A tryptophan, flanked by nonpolar side chains and glycine-rich loops, marks this site on bacterial cyclopentanol dehydrogenase. The binder is a 68-residue miniprotein that meets it with two helices. Every structure and outcome here is computed, and none is measured.

Target sequence: MTGKLEGKIAIITGAATGIGSATAIQFITEGAKVFATDIKQPGEKLTPVIEGNDDSLRYEIMDIRDEEAWQASLKSCITIFGHPNVLINNAGALGSGKPVHEETVEGMKAALDSNVLGMFLGMKTIIPGMIELGGGAIVNVASVWGWSGVSNNVAYQTSKGAAVMLTKNAGVTYAPNNIRVNCLLPGYVDTPMSRGVTTEEATMLVNFTPLGRRAEPHEVAPMVVFLASDEASFVAAGNFMVDGGMAAL

Starting binder: SPYTPEQIASQQRALARVMQRLQVELAEIRRRKAAGESLPGDAKREDGIIFMLAHVQAHARHLERLAQ

In silico complex, binder last:
């Protein structure tokens, strides 16, 4: 039985936990080779999968904000698996939540470095080889808050909005090279980023989502699998909400 | 809309109370941090409040549209 990602070599950032780890696991299940990265060690869900899949899953520490780290990770991926033909830019950071006049230059730069520069560096590093391969697929993970505006949280929303436009530009620019670049916009997903809320607050949050519940990371990962697969051959420069209907309100 | 005007107004009042409570708590956490007096769990709770406020504000806008 051939998986949807047979022949794919994927770099996945932000893979320690959450959507990134769920995506890495489902990529392995679908027959991909996965070079998983994060600034942190792998979390509890990914660790046993790494141990059980040494020939198809490798994990390395990488800071997405560092161009030399990207170059080194690419070289390592090439040595172990070959040149990646899939890139999943999932790593990112939550901002301070501050409005414009209260946000610091340092806070604004921190969000841009993680959520924009890191994604840019990934594409900059990987795209040249994808062109030589004759194609590839890139999924940039933004957020519904890069699409729909809310008060405050200027650094986060700006950075996620930039990720949406970065995706559109790259998607149009590299379509002639058979490189499909698409944006994923998750809503309320059960990840470490969302776990600082109380039980009462979690109940309230699910009431704000039309499907009436939060997503598990494994419910988001199937969209990433699809977008990375050849089944998405005519899907380029698109925006894909996985948000239980939240952005439609 | 499946909501009556009274239901919308009641939800708007509840959201306003939640927003105010969260903003007070966030200010407390940030005051402790600035003083070097952070408590265990303050960083995680700060992130949770920021996450929560974004969703509360979005829902408040939704309710405003329903009220029109």
């Amino acid at each position: 039985m051939t998986g949807k990602l047979e022949g794919k070599i994927a770099i996945i950032t932000g893979a320690a936990t959450g959507i990134g780890s769920a995506t890495a696991i489902q990529f392995i299940t679908e027959g991909a080779k996965v070079f998983a990265t994060d600034i942190k060690q792998p979390g509890e869900k990914l660790t046993p999968v790494i141990e059980g899949n040494d020939d198809s899953l490798r994990y390395e520490i990488m800071d997405i904000r560092d161009e030399e780290a990207w170059q080194a990770s690419l070289k390592s991926c090439i040595t172990i698996f070959g040149h990646p033909n899939v890139l999943i830019n999932n790593a990112g950071a939550l901002g301070s939540g501050k409005p414009v006049h209260e946000e610091t230059v340092e806070g604004m730069k921190a969000a841009l470095d993680s959520n924009v520069l890191g994604m840019f560096l990934g594409m900059k590093t990987i795209i040249p080889g994808m062109i030589e391969l004759g194609g590839g697929a890139i999924v940039n993970v933004a957020s519904v808050w890069g699409w729909s505006g809310v008060s405050n949280n200027v650094a986060y929303q700006t950075s996620k909005g930039a990720a949406v436009m970065l995706t559109k530009n790259a998607g149009v620019t590299y379509a002639p090279n058979n490189i499909r670049v698409n944006c994923l916009l998750p809503g309320y997903v059960d990840t470490p980023m969302s776990r600082g809320v109380t039980t009462e607050e979690a109940t309230m949050l699910v009431n704000f989502t039309p499907l009436g519940r939060r997503a598990e990371p494994h419910e988001v990962a199937p969209m990433v699998v699809f977008l990375a697969s050849d089944e998405a051959s005519f899907v380029a420069a698109g925006n894909f909400m996985v948000d239980g209907g939240m952005a439609a309100l | 809309s499946p909501y009556t005007p009274e239901q919308i107004a009641s939800q708007q009042r509840a959201l306003a109370r939640v927003m105010q409570r969260l903003q007070v708590e966030l200010a407390e956490i940030r005051r402790r941090k600035a003083a070097g007096e952070s408590l265990p769990g303050d960083a995680k709770r700060e992130d949770g409040i920021i996450f929560m406020l974004a969703h509360v504000q979005a829902h408040a806008r939704h309710l405003e549209r329903l009220a029109q």

That tryptophan is W145. All target residues discussed are numbered 94 or higher, and lower numbers belong to the binder. Each variant is made from the parent, the best design so far.

## Variant 1

Does L22S/R30H make this a weaker binder of the target?

Result: Not weaker, just about equivalent in the prediction, so the parent stays. Binder R30 hydrogen-bonds to the backbone of target S96 and rests against K98, whereas H30 only grazes them. Meanwhile, S22 gains a hydrogen bond to target E201, and binder R21 a salt bridge to E200. Gains and losses may cancel.

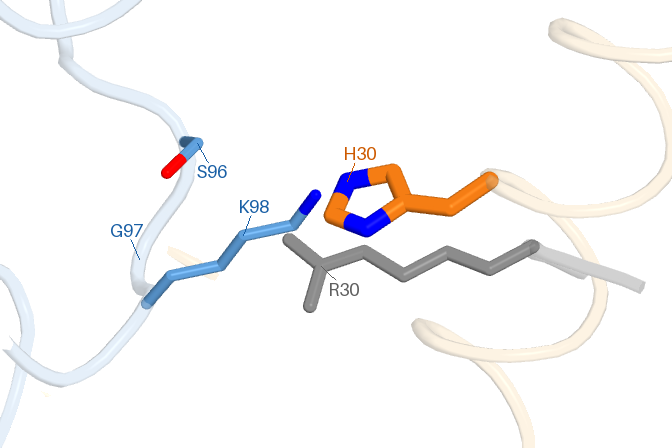
R30H beside target S96, G97 and K98, with the old side chain gray, the new one orange and target residues blue. Throughout, dashed lines are the polar contacts of just the one model drawn; the discussion ignores those that don't recur across predictions.

## Variant 2

Does A54M/Q57S strengthen or weaken the complex?

Result: It strengthens the modelled complex and becomes the parent. On helix 2, A54 reaches only target W145, while the long, flexible methionine also reaches N153 and Y156. S57 keeps little of the glutamine's contact with S151. Filling space beside W145 plausibly explains the gain, though neither replacement is tested alone.

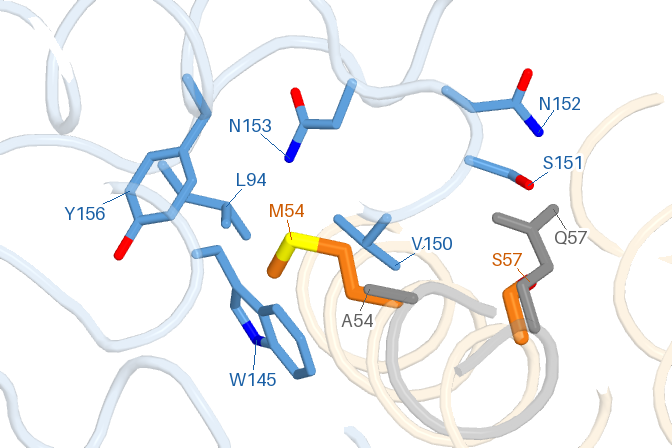
A54M/Q57S with target W145, S151, N153 and Y156.

## Variant 3

True or false: compared with the parent, F51R/H55R changes binding very little.

Result: False; predicted binding deteriorates sharply, and the parent stays. Binder F51 normally lies against target Y188, S194 and L205, and H55 against W145 and M246. The variant cannot be placed reliably, perhaps because burying two charges in these largely nonpolar surroundings is costly.

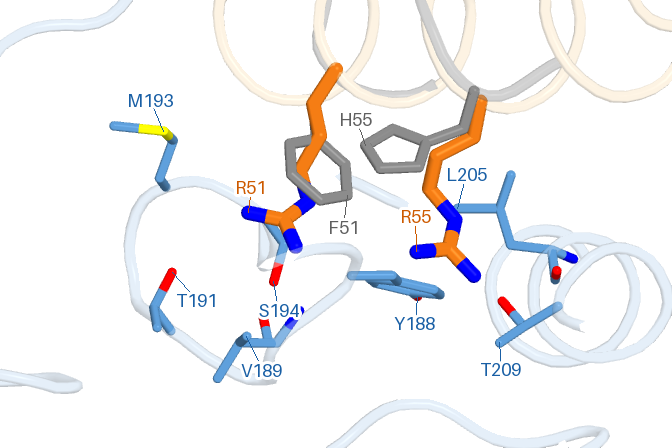
F51R/H55R laid onto the parent's pose, near target Y188, M193, S194 and L205.

## Variant 4

How should R30F/A58L rank against the parent?

Result: Below it in predicted binding, so neither replacement is kept. F30 trades the hydrogen bond to target S96 for contact with K98. L58 retains alanine's contact with W145 and adds V150 and M246. Since variant 1 loses the same hydrogen bond without net harm, crowding by leucine is a possible cause, but the contacts do not settle it.

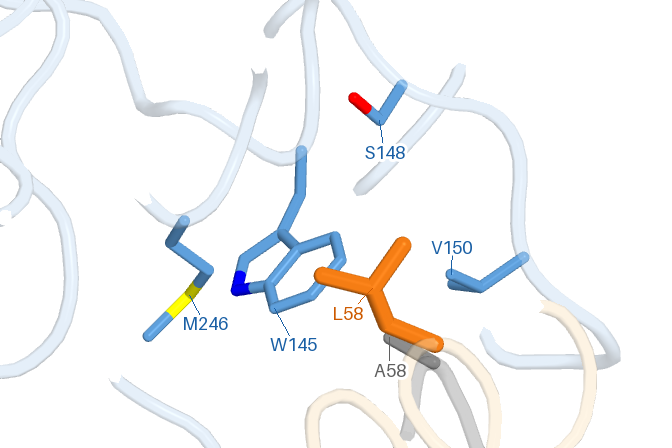
A58L among target W145, S148, V150 and M246.

## Variant 5

What is L15K/I50N likely to do to binding?

Result: It is predicted to diminish it greatly, and the parent stands. L15 on helix 1 covers target F208, while I50 on helix 2 lies along L94, S96 and G97. With both made polar, no dependable binding arrangement emerges. Lost hydrophobic contact at either position could be responsible.

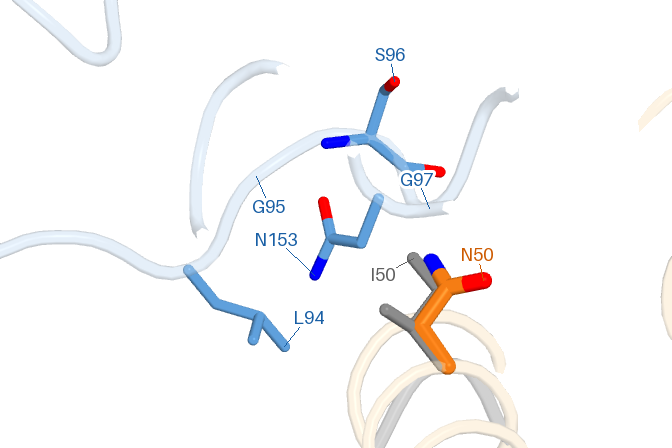
I50N superimposed on the parent's pose, beside target L94, G95, S96 and G97.

## Variant 6

Might R45V make the design a weaker binder?

Result: Yes, far weaker by prediction, and it is dropped. Binder R45 hydrogen-bonds to the backbone of target G196 and forms a salt bridge with E201. A valine side chain can do neither, and the binder's placement becomes uncertain. This single replacement suggests that the arginine anchors helix 2.

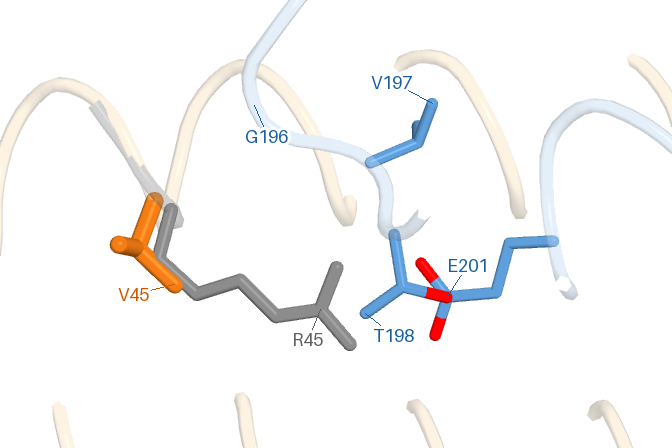
R45V laid onto the parent's pose, near target G196, V197, T198 and E201.

## Variant 7

Does I50Y/F51T tighten or loosen the complex?

Result: It loosens the predicted complex severely, so the parent remains. The variant has no trustworthy pose from which to read contacts. Tyrosine may be too bulky where I50 meets the target's L94–G97 loop, and threonine too small to span Y188 and L205 as F51 does.

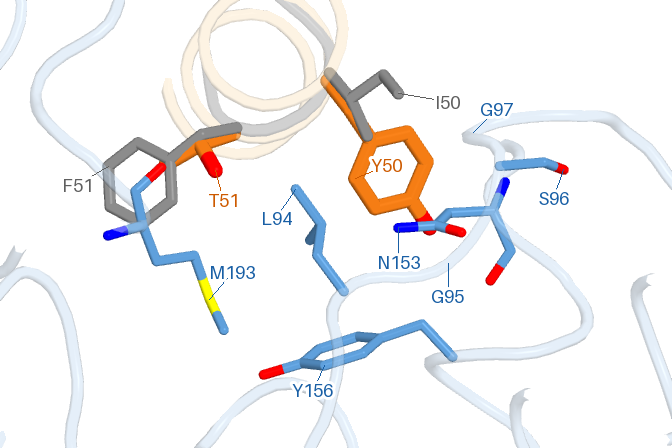
I50Y/F51T overlaid on the parent's pose, with target L94, S96, G97, Y156 and M193.

## Variant 8

True or false: F51V/M54V leaves binding much as it is.

Result: False; computed binding falls steeply, and the pair is discarded. The binder finds no convincing position. Valine is nonpolar, but probably too short to replace F51 against target Y188 and L205, or M54 against N153 and Y156. Its branched shape also suits helices less well.

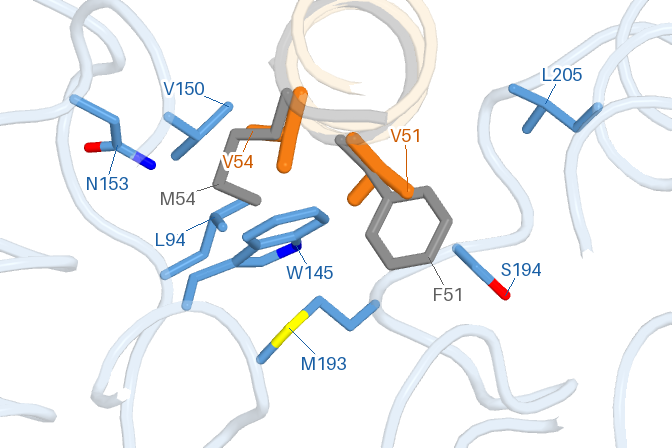
F51V/M54V laid onto the parent's pose, near target W145, N153, M193 and L205.

## Variant 9

Where should H62L rank relative to the parent?

Result: About level in predicted binding, so H62 stays. Late in helix 2, the histidine leans on target L249, which leucine hardly reaches. Binder M52 also shifts from V197 to M204. The histidine's contact appears to contribute little.

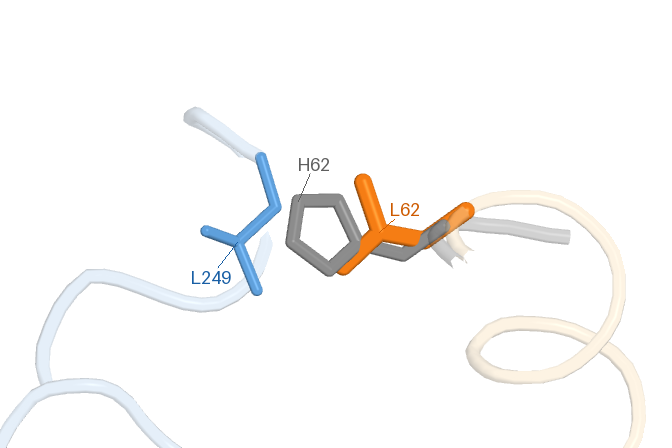
H62L next to target L249.

## Variant 10

What effect is D47W likely to have on binding?

Result: A large loss is predicted, and the parent is retained. Binder D47 sits against target L94. Although tryptophan might seem a good partner for leucine, the variant cannot be positioned with confidence. Its large rings may simply lack room.

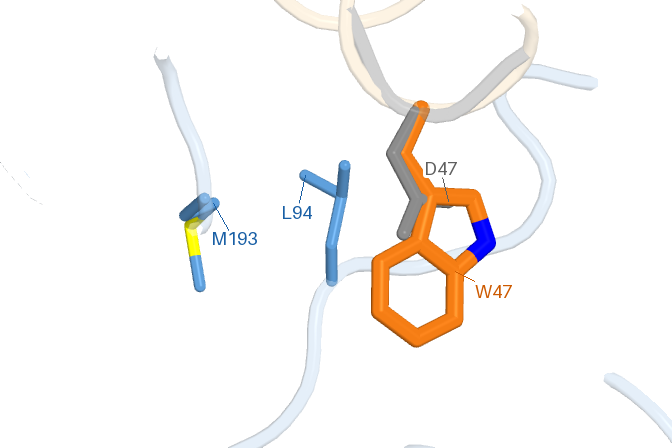
D47W superimposed on the parent's pose, beside target L94 and M193.

## Variant 11

Would I50A/H59Y make this a weaker binder?

Result: Yes, it is predicted to be weaker and is not kept. A50 only skims the target loop that I50 covers, and binder M54 loses contact with N153. Y59 meets F208 just as histidine does. Reduced packing at position 50 seems the likelier cause, although it is not isolated.

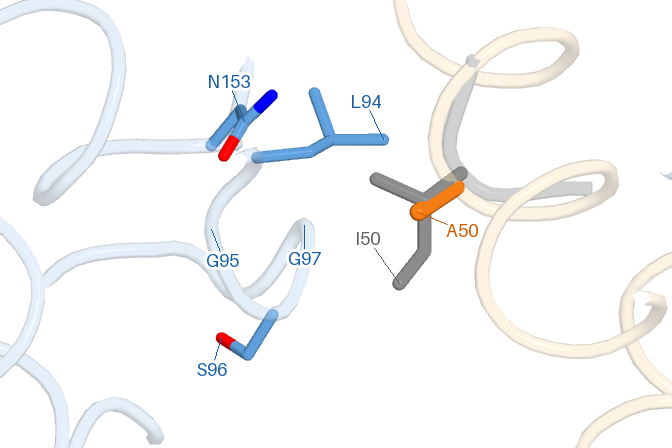
I50A with target L94, G95, S96, G97 and N153.

## Variant 12

Does D47Q/H55L strengthen or weaken the complex?

Result: Neither, by prediction, and the parent is unchanged. Q47 contacts target M193 instead of L94. L55 gives up W145, keeps M246 and adds Y188 and L205, while binder F51 loses L205. The packing seems to be redistributed without net benefit, with leucine suiting this nonpolar patch.

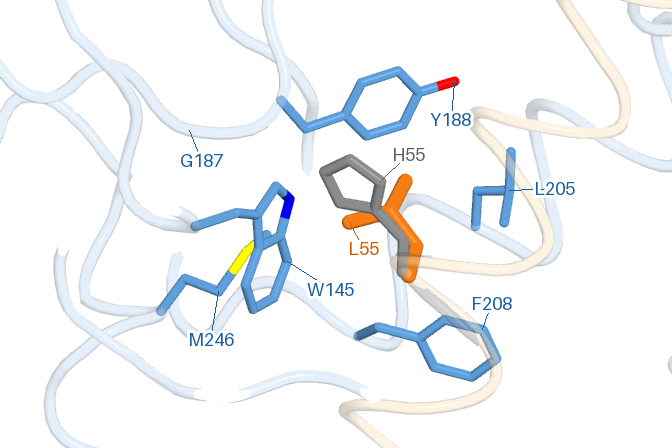
H55L among target W145, Y188, L205, F208 and M246.

## Variant 13

True or false: M52F/H62Y makes little difference to binding.

Result: False; predicted binding improves, and both replacements carry forward. F52 keeps methionine's contacts with target E201 and L205 and exchanges V197 for M204. Y62 lies on L249, as histidine does. Elsewhere, binder L22 gains contact with E201, F51 with M193, and V56 with F208. The rigid ring at 52 may seat better against the target helix, but Y62 could share the credit.

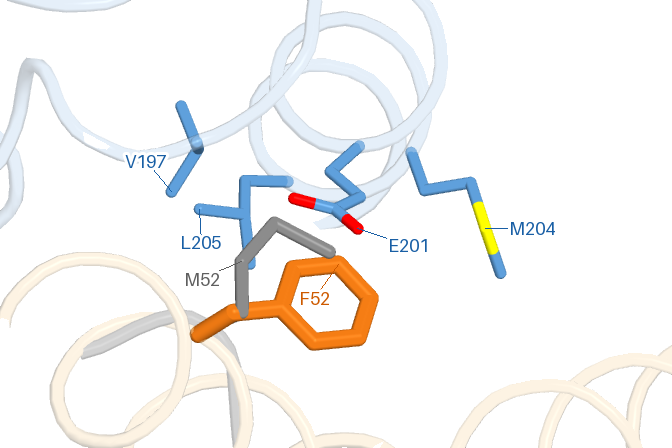
M52F beside target V197, E201, M204 and L205.

## Variant 14

How should F51D rank against the parent?

Result: Far below it in modelled binding, so F51 stays. Its ring nestles among target Y188, M193, S194 and L205, whereas aspartate yields no reliable complex. This replacement isolates position 51. Together with the arginine, threonine and valine variants, it suggests a need for a large nonpolar side chain.

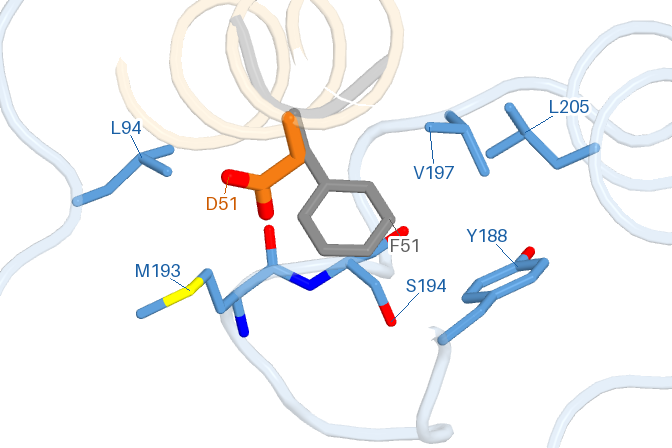
F51D laid onto the parent's pose, among target Y188, M193, S194 and L205.

## Variant 15

What is L22D likely to do to binding?

Result: It is predicted to enhance it, and this variant becomes the parent. L22 touches target E201, so aspartate brings two negative charges close, which is normally unfavorable. However, binder R21 gains salt bridges to E200 and E201, and V18 gains contact with E200. These may outweigh the repulsion, but variant 1 gains similar E200 contacts without improving, so the explanation is incomplete.

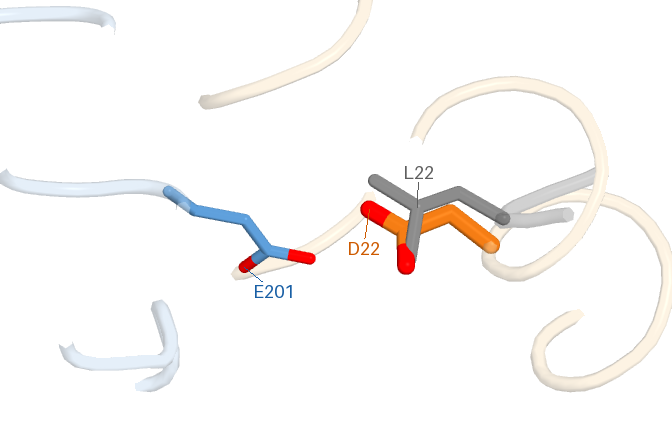
L22D next to target E201.

## Variant 16

Might A14D/V56A make the binder weaker?

Result: Not weaker; stronger, in fact, by prediction, and both replacements are kept. Position 14 only brushes target M204, before and after. V56 scarcely reaches L205 in the parent, whereas A56 sits against F208. Binder F52 and H55 also gain F208, while L15 loses M204. The smaller residue may let helix 2 settle closer, though a contribution from D14 cannot be excluded.

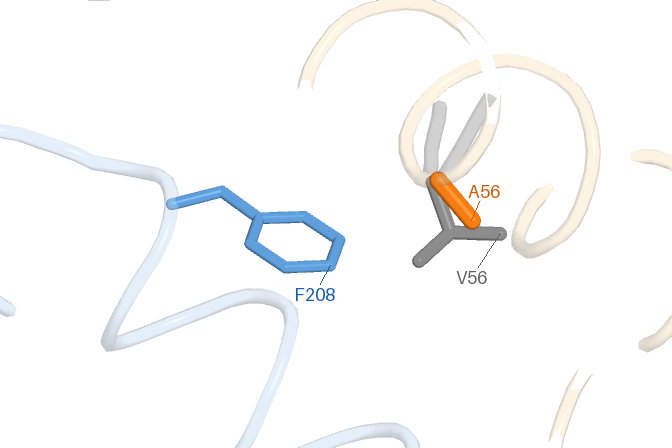
V56A beside target F208.

## What the target wants

The best design overall is variant 16, carrying A14D/L22D/M52F/A54M/V56A/Q57S/H62Y. Its predicted binding is far better than the start's, and its interface is modelled with confidence.

Final binder: SPYTPEQIASQQRDLARVMQRDQVELAEIRRRKAAGESLPGDAKREDGIIFFLMHASAHARYLERLAQ

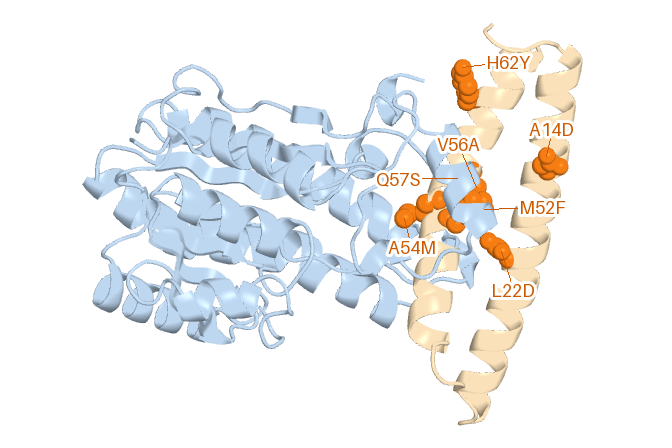
The whole final complex, with the target pale blue, the binder pale orange and side chains that differ from the start as orange spheres.

The predictions favor a nonpolar core on binder helix 2, held by a polar anchor. The clearest preferences are a large hydrophobic ring at 51, against target Y188, M193 and L205, and arginine at 45, for G196 and E201. Paired replacements also support a medium aliphatic residue at 50, an aromatic at 52, a long nonpolar chain at 54 beside W145, and small residues at 56 and 58.

On helix 1, the predictions favor aspartate at 22 and, less certainly, leucine at 15 against target F208. Binder positions 30, 47, 55 and 62 tolerate some change. The replacements to avoid are those that remove R45, shrink 50 or 51, put charge into the nonpolar core, or place a bulky ring at 47.